User: The target is a DUF1040 family protein from Undibacterium nitidum: MRPLERIDEISDLIKEIWNENPDMRYMQLLYTLQSSVSQKNMDVGKVEERVDKTYSRIGFDLFNIEDKEFKIFLENYLFEQRERNA

The starting nanobody, numbered sequentially rather than by an antibody scheme, is: QVQLVESGGGLVQAGGSLTLSCVASGRTSSITVMGWFRQAPGKEREFVAAIIVSSGVTNYADSVKGRFTISRDDAKNTVYLQMNSLKPEETAVYYCAALAVTKKGGHYPYNMYWGQGTQVTVSS

Reply: All structures and effects on binding here come from computational modelling, not measurement.

User: The first trial pairs T32I and H107Y. The binder's Thr32, in CDR1, rests against target Glu75, and its His107, in CDR3, grazes target Asp12. Is the association less stable?

Reply: Yes, it is predicted to be less stable, so the starting design remains the reference, the best so far and the base for each trial. No reliable pose emerges, and neither substitution can be blamed alone.

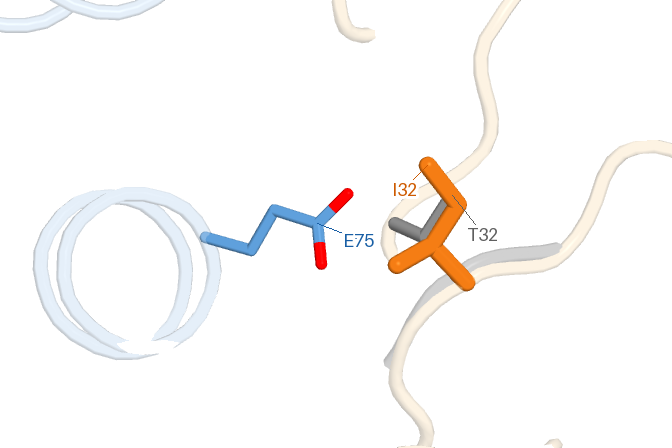
T32I overlaid on the reference pose, with the old side chain gray, the new one orange and target Glu75 blue. In every panel, a dashed line is a polar contact in that particular model; the text follows the consensus of the predictions, so the two can differ.

User: Does T32H with A50I strengthen or weaken the complex? Binder Thr32 meets target Glu75, while Ala50 in CDR2 lies against target Phe79.

Reply: It greatly weakens the modelled complex, leaving no dependable pose. Isoleucine may crowd Phe79, though the histidine could also contribute.

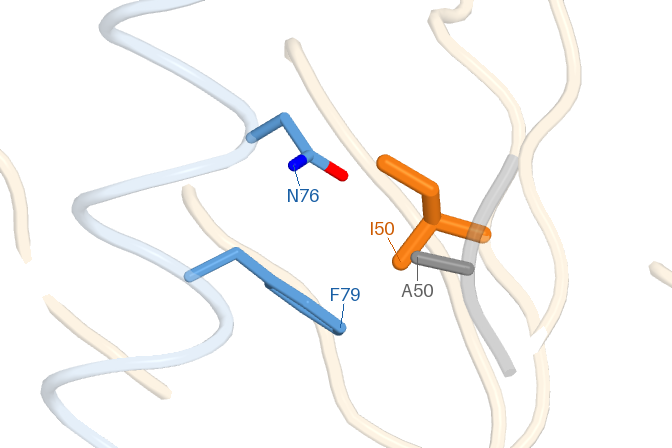
A50I with target Asn76 and Phe79.

User: Met112 in CDR3 contacts target Phe79 and Arg82. What happens to binding with M112N?

Reply: Predicted binding drops sharply. The new contacts are uncertain, but short, polar asparagine probably cannot replace methionine's nonpolar cover over the aromatic ring.

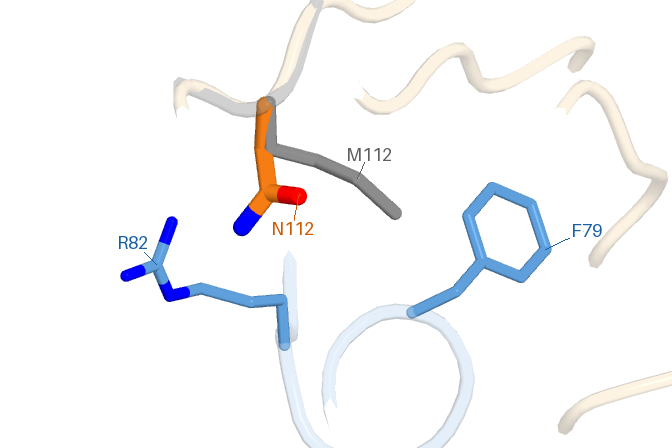
M112N superimposed on the reference pose, beside target Phe79 and Arg82.

User: Would binding suffer with V33R and S55N? Val33 in CDR1 touches target Glu75 and Phe79, and Ser55 in CDR2 just reaches target Ile72.

Reply: Yes, it is expected to suffer badly, and the binder cannot be placed with confidence. A long, charged arginine may not fit valine's space, though its effect is not isolated.

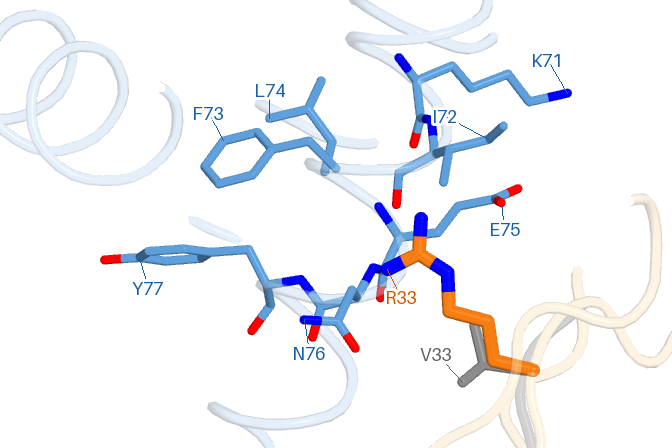
V33R overlaid on the reference pose, with target residues Lys71 through Tyr77.

User: Gly35 in CDR1 has only marginal contact with target Phe79. Does G35V destabilize the association?

Reply: Yes, the computed association is far less stable, with no clear pose. Having no side chain, glycine may leave room for Phe79 that valine would fill.

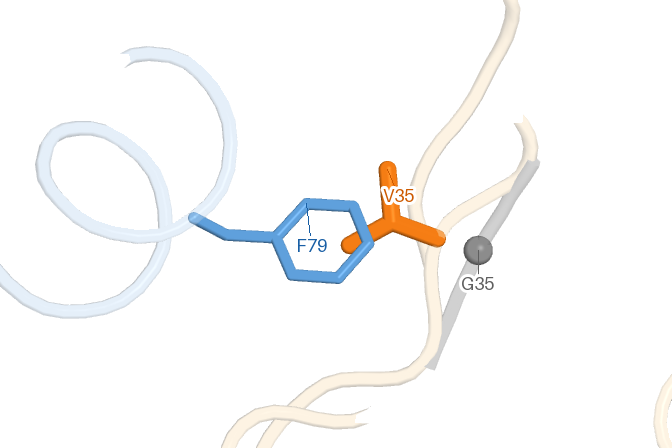
G35V placed on the reference pose near target Phe79.

User: Ala98 in CDR3 also skims target Phe79. Does A98Y make the complex stronger or weaker?

Reply: Much weaker, according to the prediction. There is no trustworthy structure to explain it, but tyrosine's bulk might distort the base of CDR3.

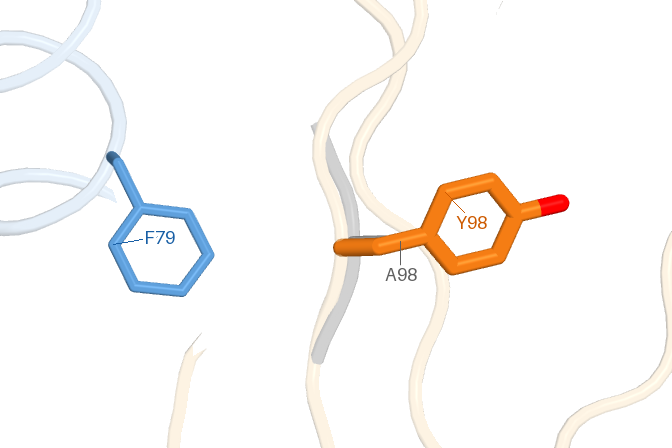
A98Y and target Phe79, overlaid on the reference pose.

User: Ile52 in CDR2 lies against target Ile72 and Asn76, and Leu99 in CDR3 against target Glu75, Leu78 and Phe79. How does binding respond to I52S with L99E?

Reply: It is predicted to fall steeply, and the pose is unresolved. Glutamate would bring negative charge beside Glu75 and two hydrophobic residues, a plausible cost that cannot be separated from the serine's effect.

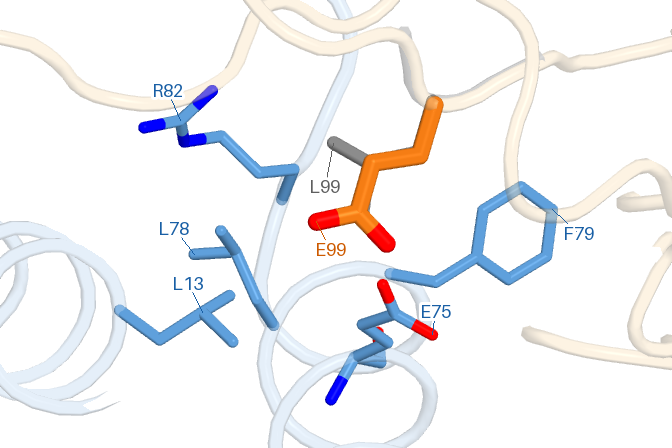
L99E superimposed on the reference pose, with target Leu13, Glu75, Leu78, Phe79 and Arg82.

User: Met34 in CDR1 hardly contacts target Phe79. Would M34I hurt binding?

Reply: Yes, predicted binding suffers, and no firm pose emerges. So faint a contact explains little; methionine may instead support the nanobody's core.

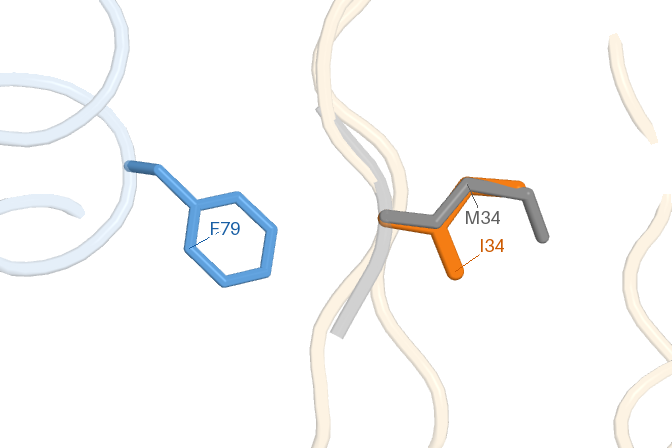
M34I set on the reference pose beside target Phe79.

User: Ala97 in CDR3 sits against target Phe79. Does A97M make the association less stable?

Reply: Yes, far less stable in the model. Its placement is uncertain, but the longer side chain probably intrudes on the space the ring occupies.

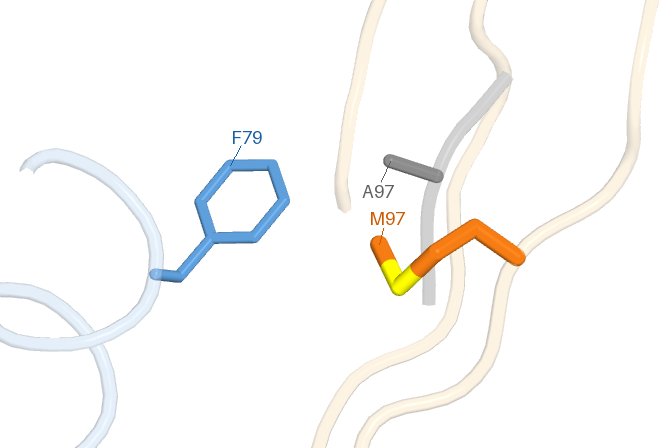
A97M with target Phe79.

User: Binder Thr32 contacts target Glu75, and Asn111 in CDR3 brushes target Arg82. Do T32Y and N111D strengthen or weaken the complex?

Reply: They weaken the predicted complex severely and leave no reliable contacts to inspect. Either tyrosine's size or extra negative charge near an acidic target surface could be responsible.

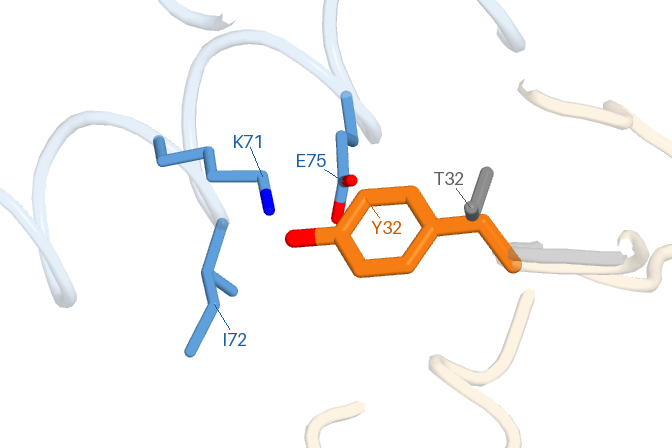
T32Y overlaid on the reference pose, with target Lys71, Ile72 and Glu75.

User: What happens with I52N and K103R? Binder Ile52 touches target Ile72 and Asn76, while Lys103 in CDR3 has no lasting target contact.

Reply: Predicted binding goes up, and this variant becomes the reference. Binder Asn52 still meets Ile72 and adds hydrogen bonds to target Glu75 and Asn76. The binder's Ser55 settles against Ile72, while its Asn59 stops packing against Asn76. The amide's fit to this partly polar patch is the likelier explanation, since binder Arg103 makes no steady contact either, but neither substitution is tested alone.

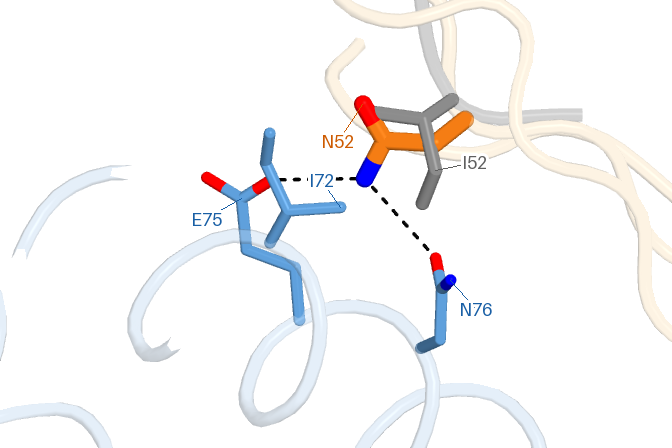
I52N with target Ile72, Glu75 and Asn76.

User: Would binding suffer if G35K replaced the binder glycine at the edge of target Phe79?

Reply: Yes, a large loss is predicted, with no credible pose. Valine and lysine differ chemically yet both do harm here, which suggests a lack of space.

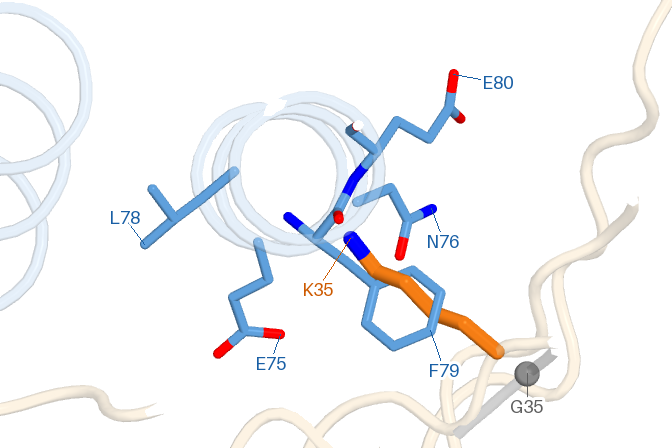
G35K placed on the reference pose, with target Glu75, Asn76, Leu78, Phe79 and Glu80.

User: Binder Ser55 now leans on target Ile72. Does S55G destabilize the association?

Reply: No, the modelled association becomes more stable, and S55G joins the reference. Gly55 has no persistent target contact, but binder Ser54 now packs against Ile72, and binder Asn52 hydrogen-bonds to that residue's backbone. Binder Asn59 favors a hydrogen bond to target Glu80 and loses the one to Lys40. Glycine's backbone freedom may let CDR2 sit better on the helix.

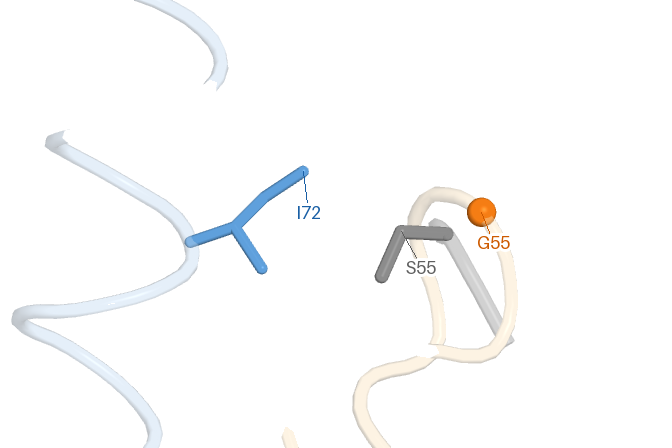
S55G with target Ile72.

User: Does S54Q, changing the binder serine that now meets target Ile72, strengthen or weaken the complex?

Reply: Neither: predicted stability is about the same, and the reference keeps serine. Glutamine also rests on Ile72, so its extra length apparently adds little.

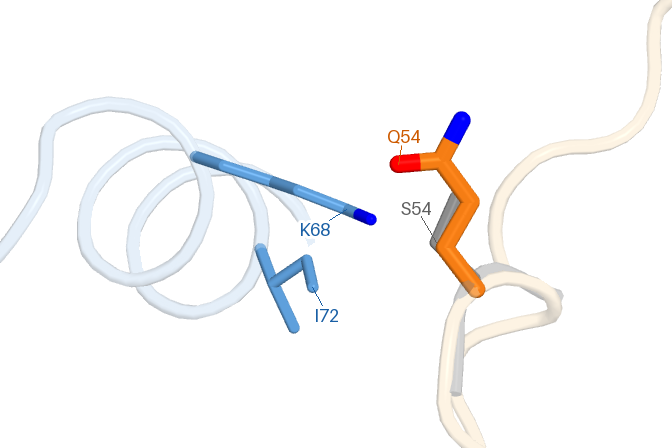
S54Q with target Lys68 and Ile72.

User: Binder His107 only grazes target Asp12. What happens to binding with H107I?

Reply: Computed binding falls a long way. The binder adopts a different pose, with its Ile107 against target Phe79. A new hydrophobic side chain on this loop may encourage a competing, poorer arrangement.

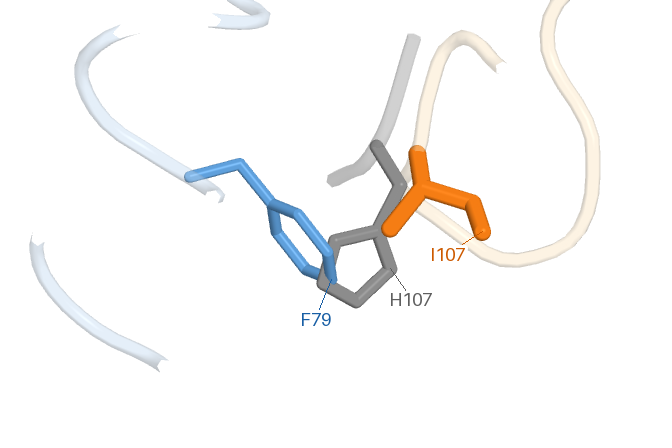
H107I with target Phe79, the earlier binder overlaid on the new pose.

User: Would H107Y with Y110F hurt binding? Binder His107 skims target Asp12. Tyr110 in CDR3 lies against target Leu13, Glu16, Glu75 and Leu78, with a hydrogen bond to Glu75 and backbone hydrogen bonds to target Glu16 and Arg82.

Reply: Yes, binding is expected to suffer greatly, and no pose is convincing. Phenylalanine lacks tyrosine's hydroxyl, which may matter, but every variant changing His107 also fares worse, so the cause remains ambiguous.

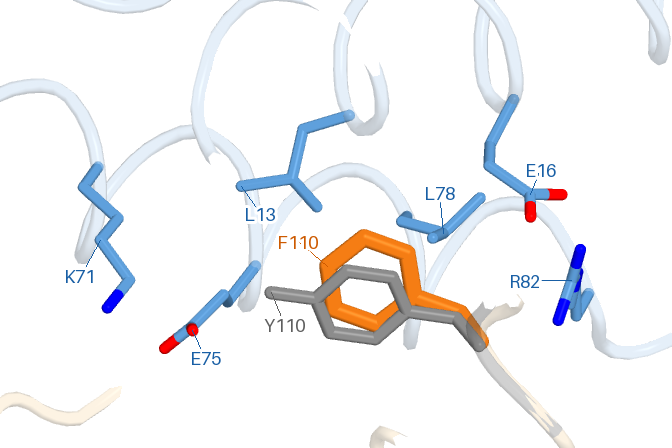
Y110F superimposed on the reference pose, with target Leu13, Glu16, Lys71, Glu75, Leu78 and Arg82.

User: Binder Thr32 and Val33 both touch target Glu75, and Val33 also meets target Phe79. Do T32I and V33T make the association less stable?

Reply: Yes, predicted stability declines. Binder Ile32 keeps the Glu75 contact, and Thr33 keeps Phe79 while hydrogen-bonding to target Asn76. Binder Tyr110 also reaches target Asp12. However, the binder's Asn52 loses its bond to the backbone of target Ile72, its Ser54 leaves Ile72, and its Leu99 leaves Glu75. Those losses may outweigh the gains.

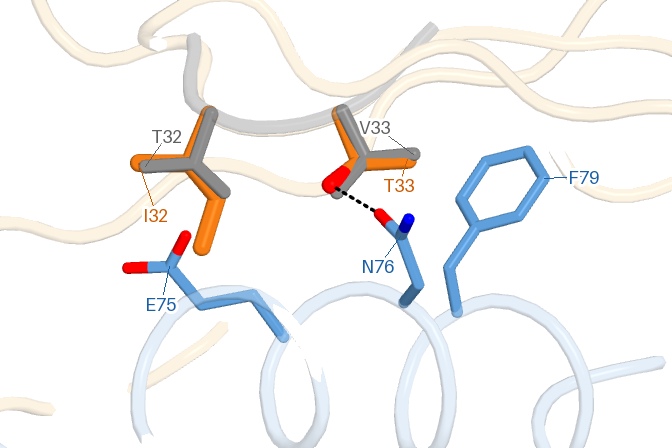
V33T and T32I with target Glu75, Asn76 and Phe79.

User: Val57 in CDR2 contacts target Ile72, and binder Ala97 contacts target Phe79. Is the complex stronger or weaker with V57F and A97K?

Reply: Weaker, in the prediction. Both contacts persist, and binder Lys97 adds a hydrogen bond to the Phe79 backbone and a salt bridge with target Glu83. Binder Met112 gains target Leu78. Yet the binder's Phe37 parts from Glu83, its Asn52 loses the bond to the Ile72 backbone, and its Tyr110 loses a backbone hydrogen bond to target Glu16. The larger side chains may displace their neighbors at a cost the salt bridge cannot repay.

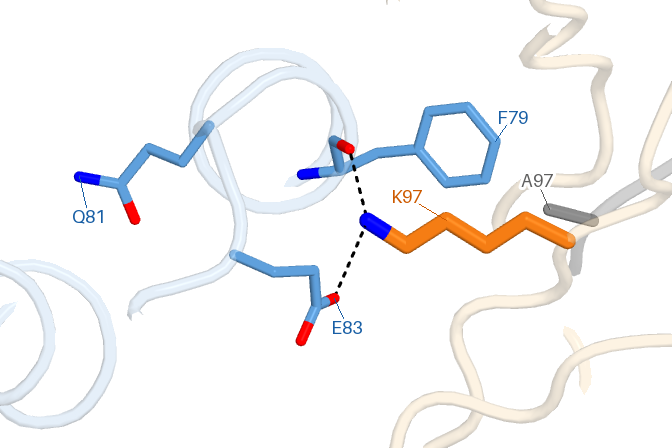
A97K with target Phe79, Gln81 and Glu83.

User: Pro109 in CDR3 lightly touches target Glu16. What happens to binding with P109R?

Reply: It is predicted to rise, and P109R is carried into the reference. Arg109 still only brushes Glu16, and binder Tyr110 loses its packing and hydrogen bond with target Glu75, so the contacts do not explain the gain. Positive charge near an acidic helix, or a loop freed from proline's constraint, might help.

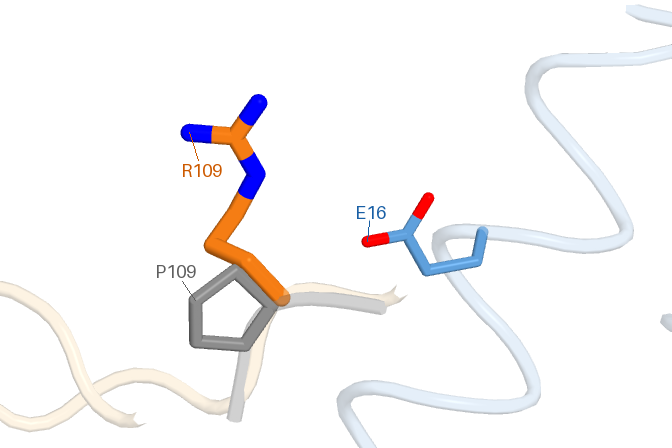
P109R with target Glu16.

User: Which design is best overall, and what does this target want from a binder?

Reply: The best carries I52N, S55G, K103R and P109R and is predicted to bind far better than the start, with a confidently modelled interface: QVQLVESGGGLVQAGGSLTLSCVASGRTSSITVMGWFRQAPGKEREFVAAINVSGGVTNYADSVKGRFTISRDDAKNTVYLQMNSLKPEETAVYYCAALAVTRKGGHYRYNMYWGQGTQVTVSS

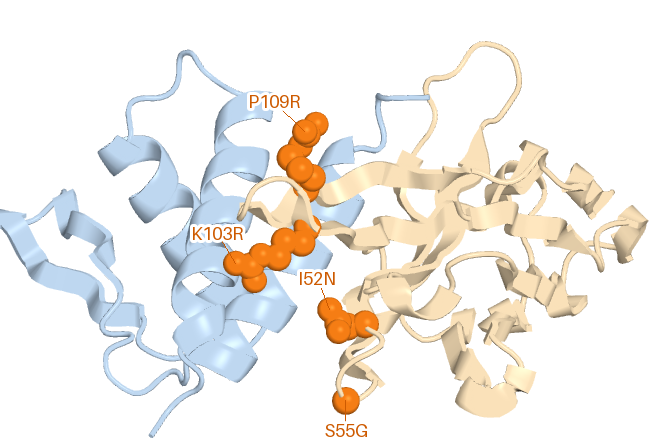
The final complex, with the target pale blue, the binder pale orange and side chains that differ from the start as orange spheres.

The predictions favor a nonpolar pocket around target Phe79, lined by binder Val33, Phe37, Phe47, Leu99 and Met112, with small Gly35, Ala50 and Ala97 apparently leaving room for the ring. In CDR2 they favor an amide at position 52 that hydrogen-bonds to target Glu75, Asn76 and the Ile72 backbone, with glycine at 55; position 54 accepts serine or glutamine. In CDR3, aromatic Tyr108 and Tyr110 cover the target helix from Asp8 to Glu16, and arginine is preferred to proline between them.

They argue against enlarging binder positions 35, 97 or 98, putting asparagine at 112, or placing isoleucine at 34 or 107. Charge at 33 or 99 also looks unfavorable, though that evidence comes from paired substitutions. Added polar contacts appear most useful when the surrounding fit is preserved.